# Fitting a nanobody to a charged helical surface

How does a binder grip a helix whose small nonpolar patches lie among charged side chains? Covering its alanines also risks taking water from nearby carboxylates and arginines, which then need other partners. That is the problem a nanobody (VHH) faces at this site on a nucleotide pyrophosphohydrolase from a Chloroflexota bacterium.

Target sequence: MPPLTVVQAQVDEWAARYWNGQYWPPLANLARLVEEVGEVARAVNQVHGPKRVKPDEEQAEIGGELADALFTLVCIANSTGVDLQRAFDAALEKYQVRDEGRSIS

Starting nanobody: QVQLQESGGGLVQPGGSLRLSCAASGSISNVLVVGWYRQAPGKQREPVAISILGLSTNYAEPVKGRFTISRDNAQNKVYLQMNSLKPEDTAVYYCWLKYLGEADSSWGQGTQVTVSS

Co-folded model of the target and the binder:
């Protein structure tokens, strides 16, 4: 199975096991995603700020916040009927065409 | 929307076995996550067995070792083999599945299982 398909299935299983197959409405999960992106920003800023953190602690915090954001994004995808692997592959194809087409000279 | 129809329920004595079948109205080849739920009288519906094709299968603690979920993609069916049945297993059993790329999951209509002497 493609990697994003596996991730979507794992989140669907989580919803089945713990949420009776029910996701929050997409708008509520969007608000949660915005919150999680803010936590990612906080974690990244700790690398650039005067506060010193250990590399392994820093990596675990950033990875955790990224995972929380990803989990919420996948909840939105699963609850709105989006195939993330297909969408991501299409986006990459679009970017390749755009970037290859920039040379006109 | 795929339609799901359960069958194989009924009255059985304690210690007996039943095999529930869930027939899907369309192909389940692209269905990765399938499950069975149950709802006992006066209780909330609860997951019994949830499976990701080729990855994992999880059972509710009270049924571990007694129940087995399986599927036949060629016949578009999902099964629940229930062995060593107990009165506590008495419930309406529902088939459930989620297609990748669909917003809503699909539920069956339910089949009654009654375990009584």
């Amino acid at each position: 199975m493609p990697p994003l398909t596996v991730v979507q299935a794992q989140v669907d299983e989580w919803a089945a096991r713990y949420w009776n197959g029910q996701y929050w409405p997409p708008l509520a999960n969007l608000a949660r995603l915005v919150e999680e992106v803010g936590e990612v920003a906080r974690a990244v800023n700790q690398v650039h700020g005067p506060k010193r953190v250990k590399p392994d602690e820093e990596q675990a915090e950033i990875g955790g916040e990224l995972a929380d954001a990803l989990f919420t994004l996948v909840c939105i995808a699963n609850s709105t009927g989006v195939d993330l692997q297909r969408a991501f592959d299409a986006a990459l194809e679009k970017y390749q065409v755009r970037d290859e087409g920039r040379s006109i000279s | 929307q795929v339609q799901l129809q359960e069958s194989g329920g009924g009255l059985v004595q304690p210690g007996g076995s039943l095999r529930l079948s869930c027939a899907a109205s369309g192909s389940i080849s692209n269905v990765l996550v399938v499950g069975w739920y149950r709802q006992a009288p006066g209780k909330q519906r609860e997951p019994v067995a949830i499976s990701i094709l080729g990855l994992s299968t999880n059972y509710a603690e009270p049924v571990k070792g007694r129940f087995t979920i399986s599927r036949d993609n060629a016949q578009n069916k999902v099964y629940l083999q229930m062995n060593s049945l107990k009165p506590e297993d008495t419930a309406v059993y529902y088939c459930w599945l989620k297609y990748l790329g669909e917003a809503d999951s699909s539920w069956g209509q339910g089949t009654q299982v009654t375990v009584s002497s």

All structures and binding effects here come from computation, not experiment. Numbering is sequential along each chain, with no antibody scheme. Each variant mutates the incumbent, the best nanobody so far, and is compared with it.

## Ile52 to Tyr

Ile52, in CDR2, rests against the target's Ala9, Gln10 and Glu13. With tyrosine, the modelled interface holds about level, and the incumbent stays. The ring touches the same three residues. Elsewhere, binder Val33 and Leu53 gain packing, perhaps offset by losses that include binder Ser56's hydrogen bond to Glu13.

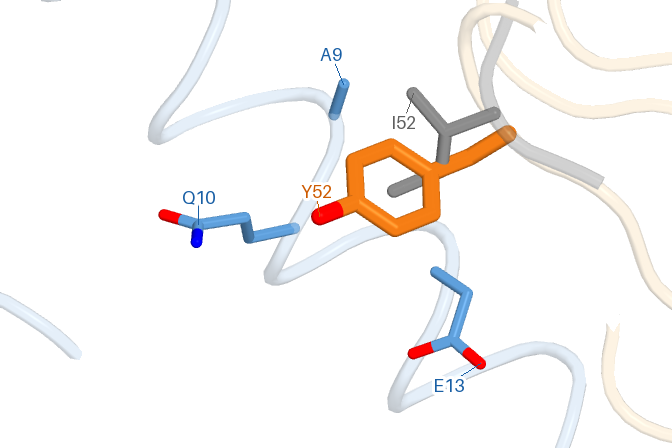
Ile52 to Tyr beside target Ala9, Gln10 and Glu13, with the old side chain gray, the new orange and the target's residues blue. The close-ups each come from a single predicted structure, whose polar contacts are dashed; only those that persist from model to model count as bonds in the text.

## Ala103 to Leu

Ala103, in CDR3, sits against the target's Thr80. Leucine makes the modelled interface deteriorate sharply, leaving no reliable pose. There may be room for little more than a methyl group.

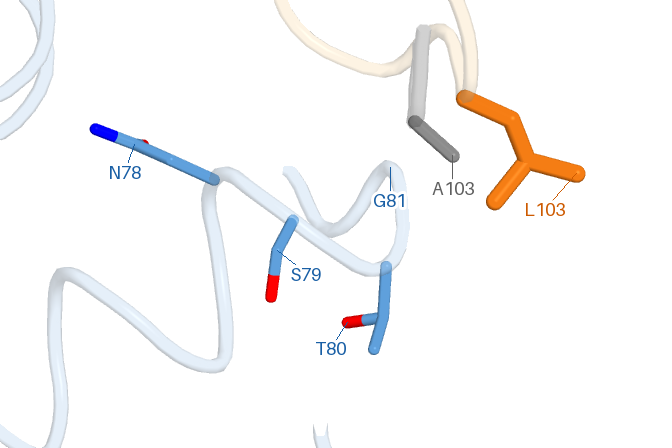
Ala103 to Leu near target Asn78 through Gly81.

## Ala103 to His

Histidine offers a polar ring where alanine meets the target's Thr80. The modelled interface deteriorates severely, and the nanobody's placement is uncertain. Two chemically different replacements faring alike suggests that size is the obstacle.

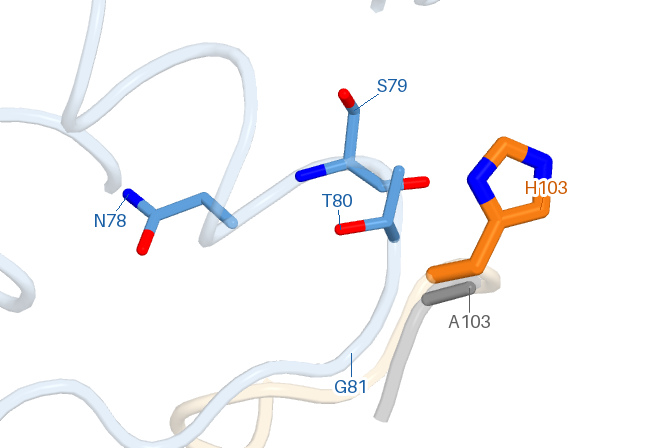
Ala103 to His, overlaid on the earlier pose, near target Asn78 through Gly81.

## Leu32 to Phe and Asn58 to Phe

Leu32, in CDR1, touches the target's Met1 and Ala9. Asn58, in CDR2, hydrogen-bonds to target Glu13 and lies against Arg17. With phenylalanine at both, the modelled interface deteriorates greatly. No dependable pose emerges, and the effects of the two rings cannot be separated here.

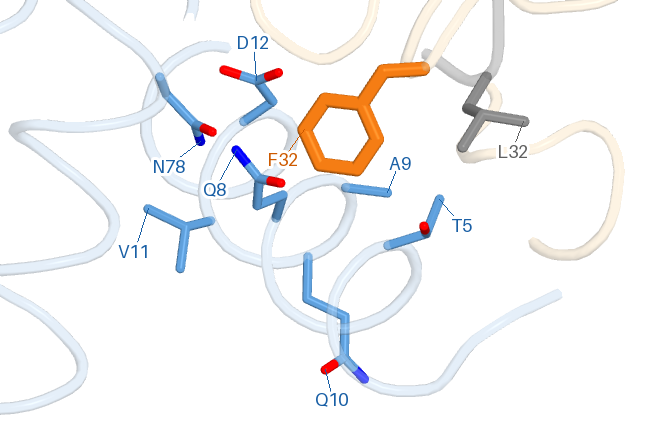
Leu32 to Phe, overlaid on the earlier pose, near target Gln8, Ala9 and Asp12.

## Lys98 to His and Gly101 to Thr

In CDR3, Lys98 forms a salt bridge with target Asp12 and a hydrogen bond to the Asn78 backbone, while Gly101 grazes target Gly81, Val82 and Asp83. The double mutation brings a large deterioration and no trustworthy model. Shorter, mostly neutral histidine probably cannot replace lysine's bonds, though losing glycine's flexibility could also matter.

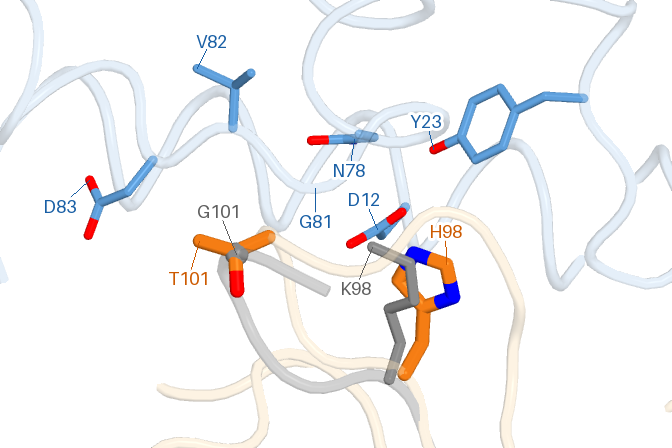
Lys98 to His and Gly101 to Thr, overlaid on the earlier pose, near target Asp12, Asn78 and Asp83.

## Val33 to Leu

Val33, in CDR1, contacts the target's Ala9. Leucine adds one carbon, and the modelled interface deteriorates steeply, with no clear docking position. The longer side chain may hold the loop off the helix.

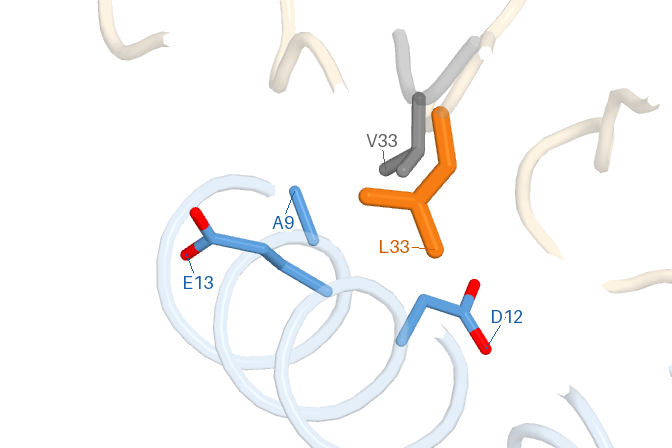
Val33 to Leu, overlaid on the earlier pose, near target Ala9, Asp12 and Glu13.

## Trp96 to Tyr

Trp96, in CDR3, covers the target's Ala16. Substituting tyrosine causes a major deterioration, and the pose becomes doubtful. The smaller, more polar ring plausibly covers that alanine less well.

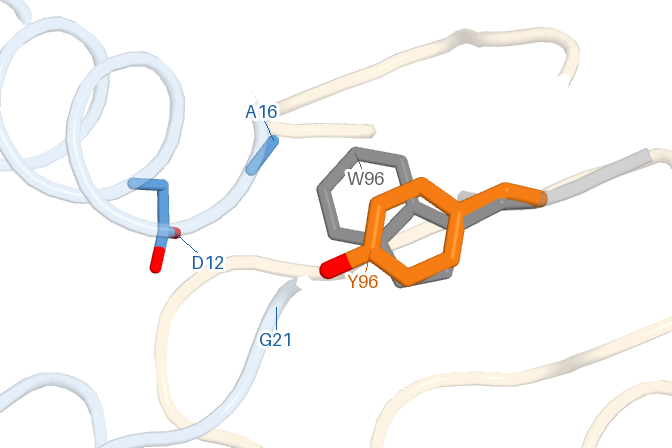
Trp96 to Tyr, overlaid on the earlier pose, near target Asp12, Ala16 and Gly21.

## Asn30 to Gly and Ile52 to Leu

Asn30, in CDR1, has no lasting target contact, whereas Ile52 meets target Ala9, Gln10 and Glu13. This variant's modelled interface deteriorates heavily and cannot be placed reliably. A looser CDR1 or altered branching at position 52 could be responsible.

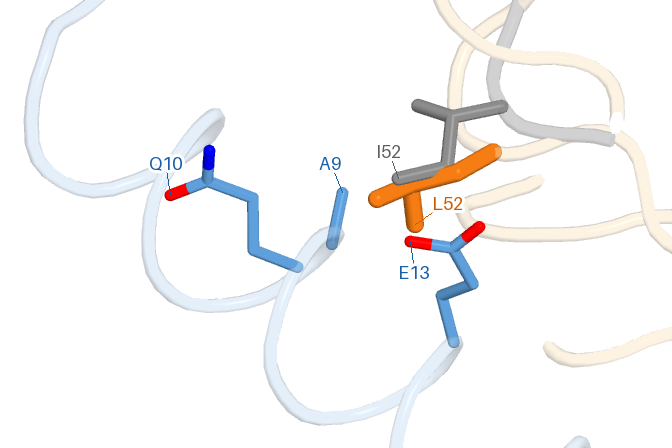
Ile52 to Leu, overlaid on the earlier pose, near target Ala9, Gln10 and Glu13.

## Leu32 to Asp

Aspartate replaces the leucine touching target Met1 and Ala9. The modelled interface deteriorates sharply, with no credible pose. A carboxylate is probably costly against these nonpolar residues, especially with target Asp12 nearby.

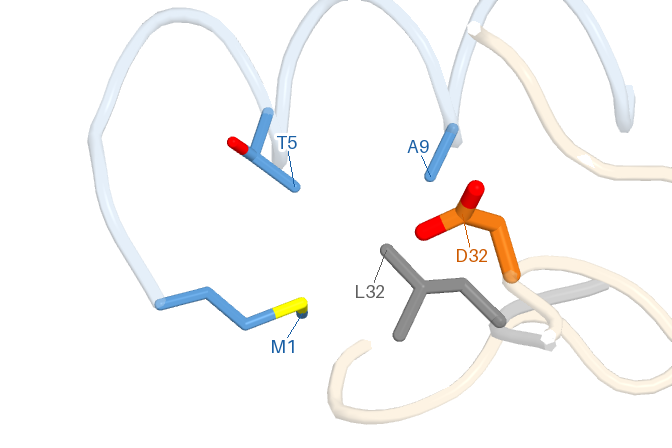
Leu32 to Asp, overlaid on the earlier pose, near target Met1, Thr5 and Ala9.

## Ser105 to Asp

Ser105, in CDR3, only brushes the target's Gly21. With aspartate, the deterioration is large and the pose unresolved. So faint a contact does not explain this, although added negative charge may suit the site poorly.

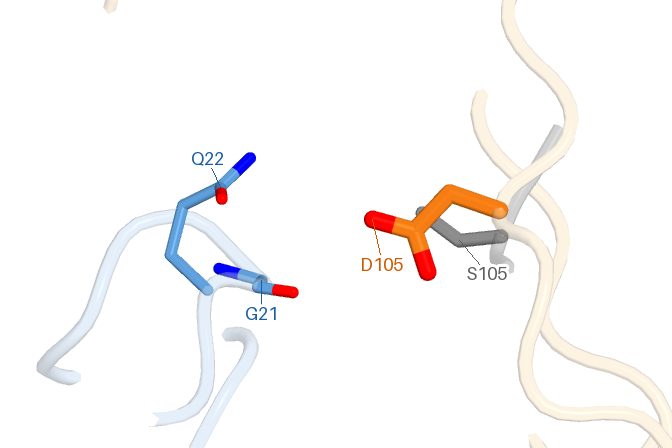
Ser105 to Asp, overlaid on the earlier pose, near target Gly21 and Gln22.

## Glu102 to Ser

Glu102, in CDR3, skims the target's Asn78 and Gly81. Serine makes the modelled interface deteriorate, less drastically than the preceding mutation, and placement is again uncertain. The contacts offer no explanation, but removing negative charge is evidently not always helpful.

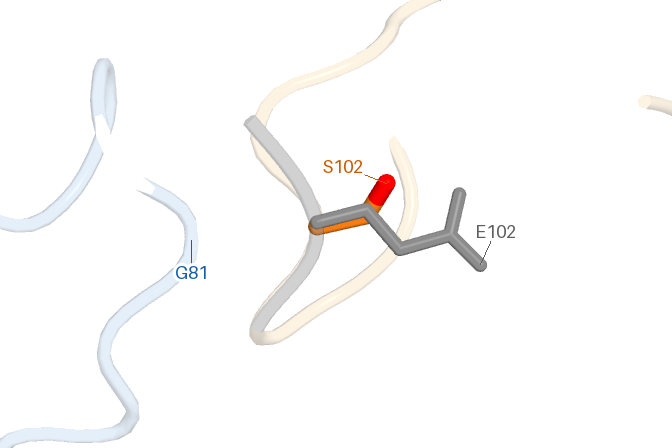
Glu102 to Ser beside target Gly81.

## Ile50 to Leu and Lys98 to Val

Ile50, in CDR2, lies across target Glu13, Ala16 and Arg17, and Lys98 bonds to target Asp12 and Asn78. When both change, the modelled interface deteriorates greatly and has no settled geometry. Valine cannot make lysine's polar bonds, a likely cause, but the leucine may contribute.

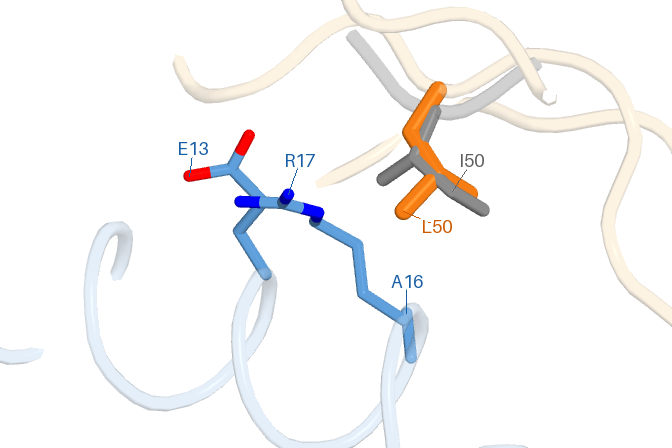
Ile50 to Leu, overlaid on the earlier pose, near target Glu13, Ala16 and Arg17.

## Asn58 to Leu

Leucine replaces the amide that bonds to target Glu13 and touches Arg17. A severe deterioration follows, without a convincing pose. A purely nonpolar group may be ill suited between two charged residues.

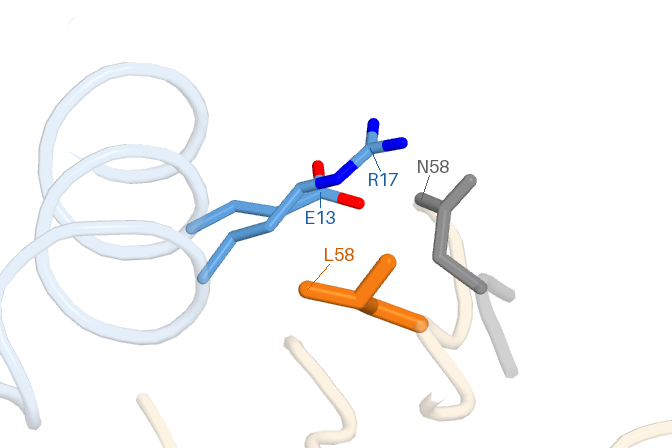
Asn58 to Leu beside target Glu13 and Arg17.

## Asn58 to Lys

Lysine replaces the same asparagine beside target Glu13 and Arg17. The modelled interface improves, and this variant becomes the incumbent. Lys58 lies against Arg17 despite their like charges, the position's hydrogen bond to Glu13 is gone, and binder Val33 gains contact with target Asp12. These contacts do not fully explain the gain; perhaps a flexible chain with a positive tip suits the acidic surroundings.

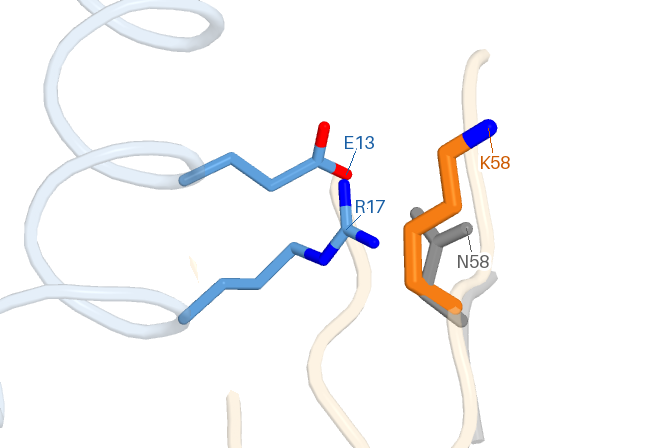
Asn58 to Lys beside target Glu13 and Arg17.

## Leu32 to Phe

In the new incumbent, Leu32 contacts target Gln8 and Ala9. Phenylalanine alone makes the modelled interface deteriorate steeply, leaving the pose in doubt. The ring is probably too bulky, and may also have harmed the earlier double-phenylalanine variant.

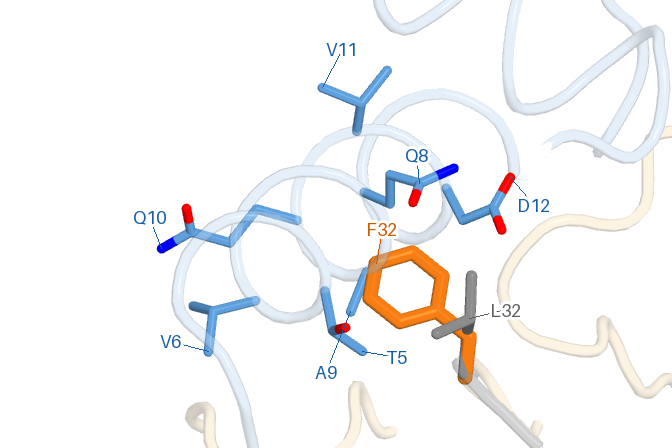
Leu32 to Phe, overlaid on the earlier pose, near target Thr5, Gln8 and Ala9.

## Leu32 to Gln and Gly101 to Arg

Leu32 meets target Gln8 and Ala9, while Gly101 lightly touches target Gly81 and Val82. With this pair the modelled interface improves, and both mutations carry forward. Gln32 keeps the Ala9 contact, and Arg101 forms a salt bridge with target Asp83 while lying against the like-charged Arg86. Binder Lys58 gains a salt bridge to target Glu13, and binder Val33 loses Ala9. The new ion pairs plausibly help, but neither mutation can be credited alone.

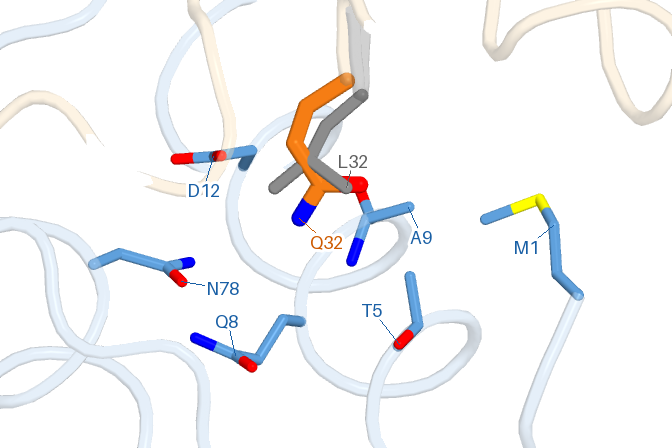
Leu32 to Gln near target Met1, Gln8 and Ala9.

## Lys58 to Tyr and Lys98 to His

Lys58 pairs with target Glu13 and touches Arg17; Lys98 pairs with target Asp12 and bonds to Asn78. Replacing both makes the modelled interface deteriorate severely, with no reliable pose. Losing two positive partners for the helix's carboxylates is a reasonable explanation.

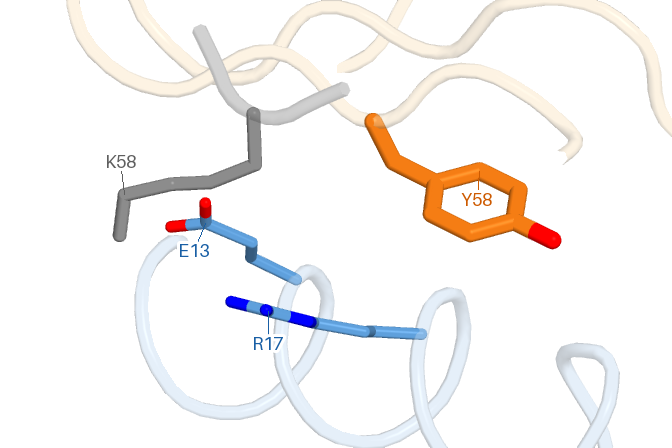
Lys58 to Tyr beside target Glu13 and Arg17.

## Ile52 to Asn

Asparagine replaces the isoleucine against target Ala9, Gln10 and Glu13. The modelled interface improves, giving a new incumbent. Asn52 touches Glu13 and hydrogen-bonds to it, which neither isoleucine nor tyrosine does, and this may satisfy a partly covered carboxylate. Binder Gln32 gains target Met1, and Val33 regains Ala9. In exchange, binder Ile50 loses Glu13, and both Lys58 and Lys98 lose their salt bridges.

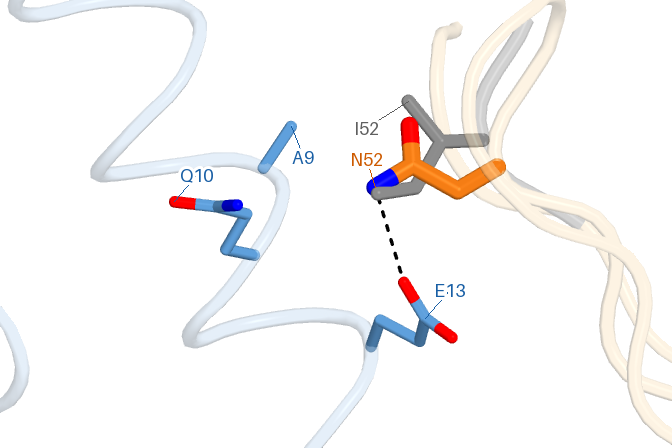
Ile52 to Asn beside target Ala9, Gln10 and Glu13.

## Gln32 to Leu

Gln32, now touching target Met1 and Ala9, reverts to leucine. The modelled interface deteriorates, so glutamine stays. Leucine touches the same residues, binder Asn52 gains packing and a backbone hydrogen bond with Ala9, and binder Leu55 reaches target Val6. These added contacts leave the decline unexplained, though a neutral amide may better suit a partly exposed position.

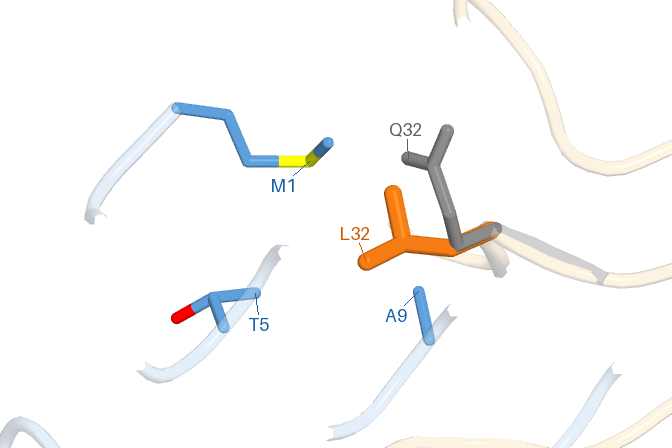
Gln32 to Leu near target Met1, Thr5 and Ala9.

## What this target wants

The best design carries Gln32, Asn52, Lys58 and Arg101. Its interface is confidently predicted and improves greatly on the starting model.

Final nanobody: QVQLQESGGGLVQPGGSLRLSCAASGSISNVQVVGWYRQAPGKQREPVAISNLGLSTKYAEPVKGRFTISRDNAQNKVYLQMNSLKPEDTAVYYCWLKYLREADSSWGQGTQVTVSS

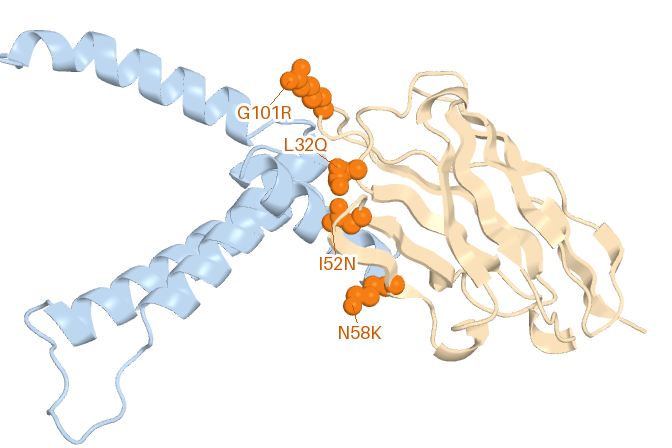
The final complex, with the target pale blue, the binder pale orange and side chains that differ from the start as orange spheres.

The predictions favor close nonpolar packing: binder Val33 on target Ala9, Ile50 and Trp96 on target Ala16, and a small Ala103 on target Thr80. The binder's framework adds Tyr37, hydrogen-bonded to the Ala16 backbone, and Pro47, against target Arg17, though neither is varied here.

Around that packing, they favor neutral amides at binder positions 32 and 52, with Asn52 and Ser56 bonding to target Glu13. Long positive side chains suit positions 58, 98 and 101, near target Glu13, Asp12 and Asp83 respectively. The evidence for 98 and 101 comes only from paired mutations, and only Arg101 retains a salt bridge in the final model.

The predictions disfavor extra bulk at 33 and 103, phenylalanine at 32, aspartate at 32 or 105, leucine at 58, tyrosine at 96 and serine at 102. Even residues that scarcely reach the target can matter to predicted binding.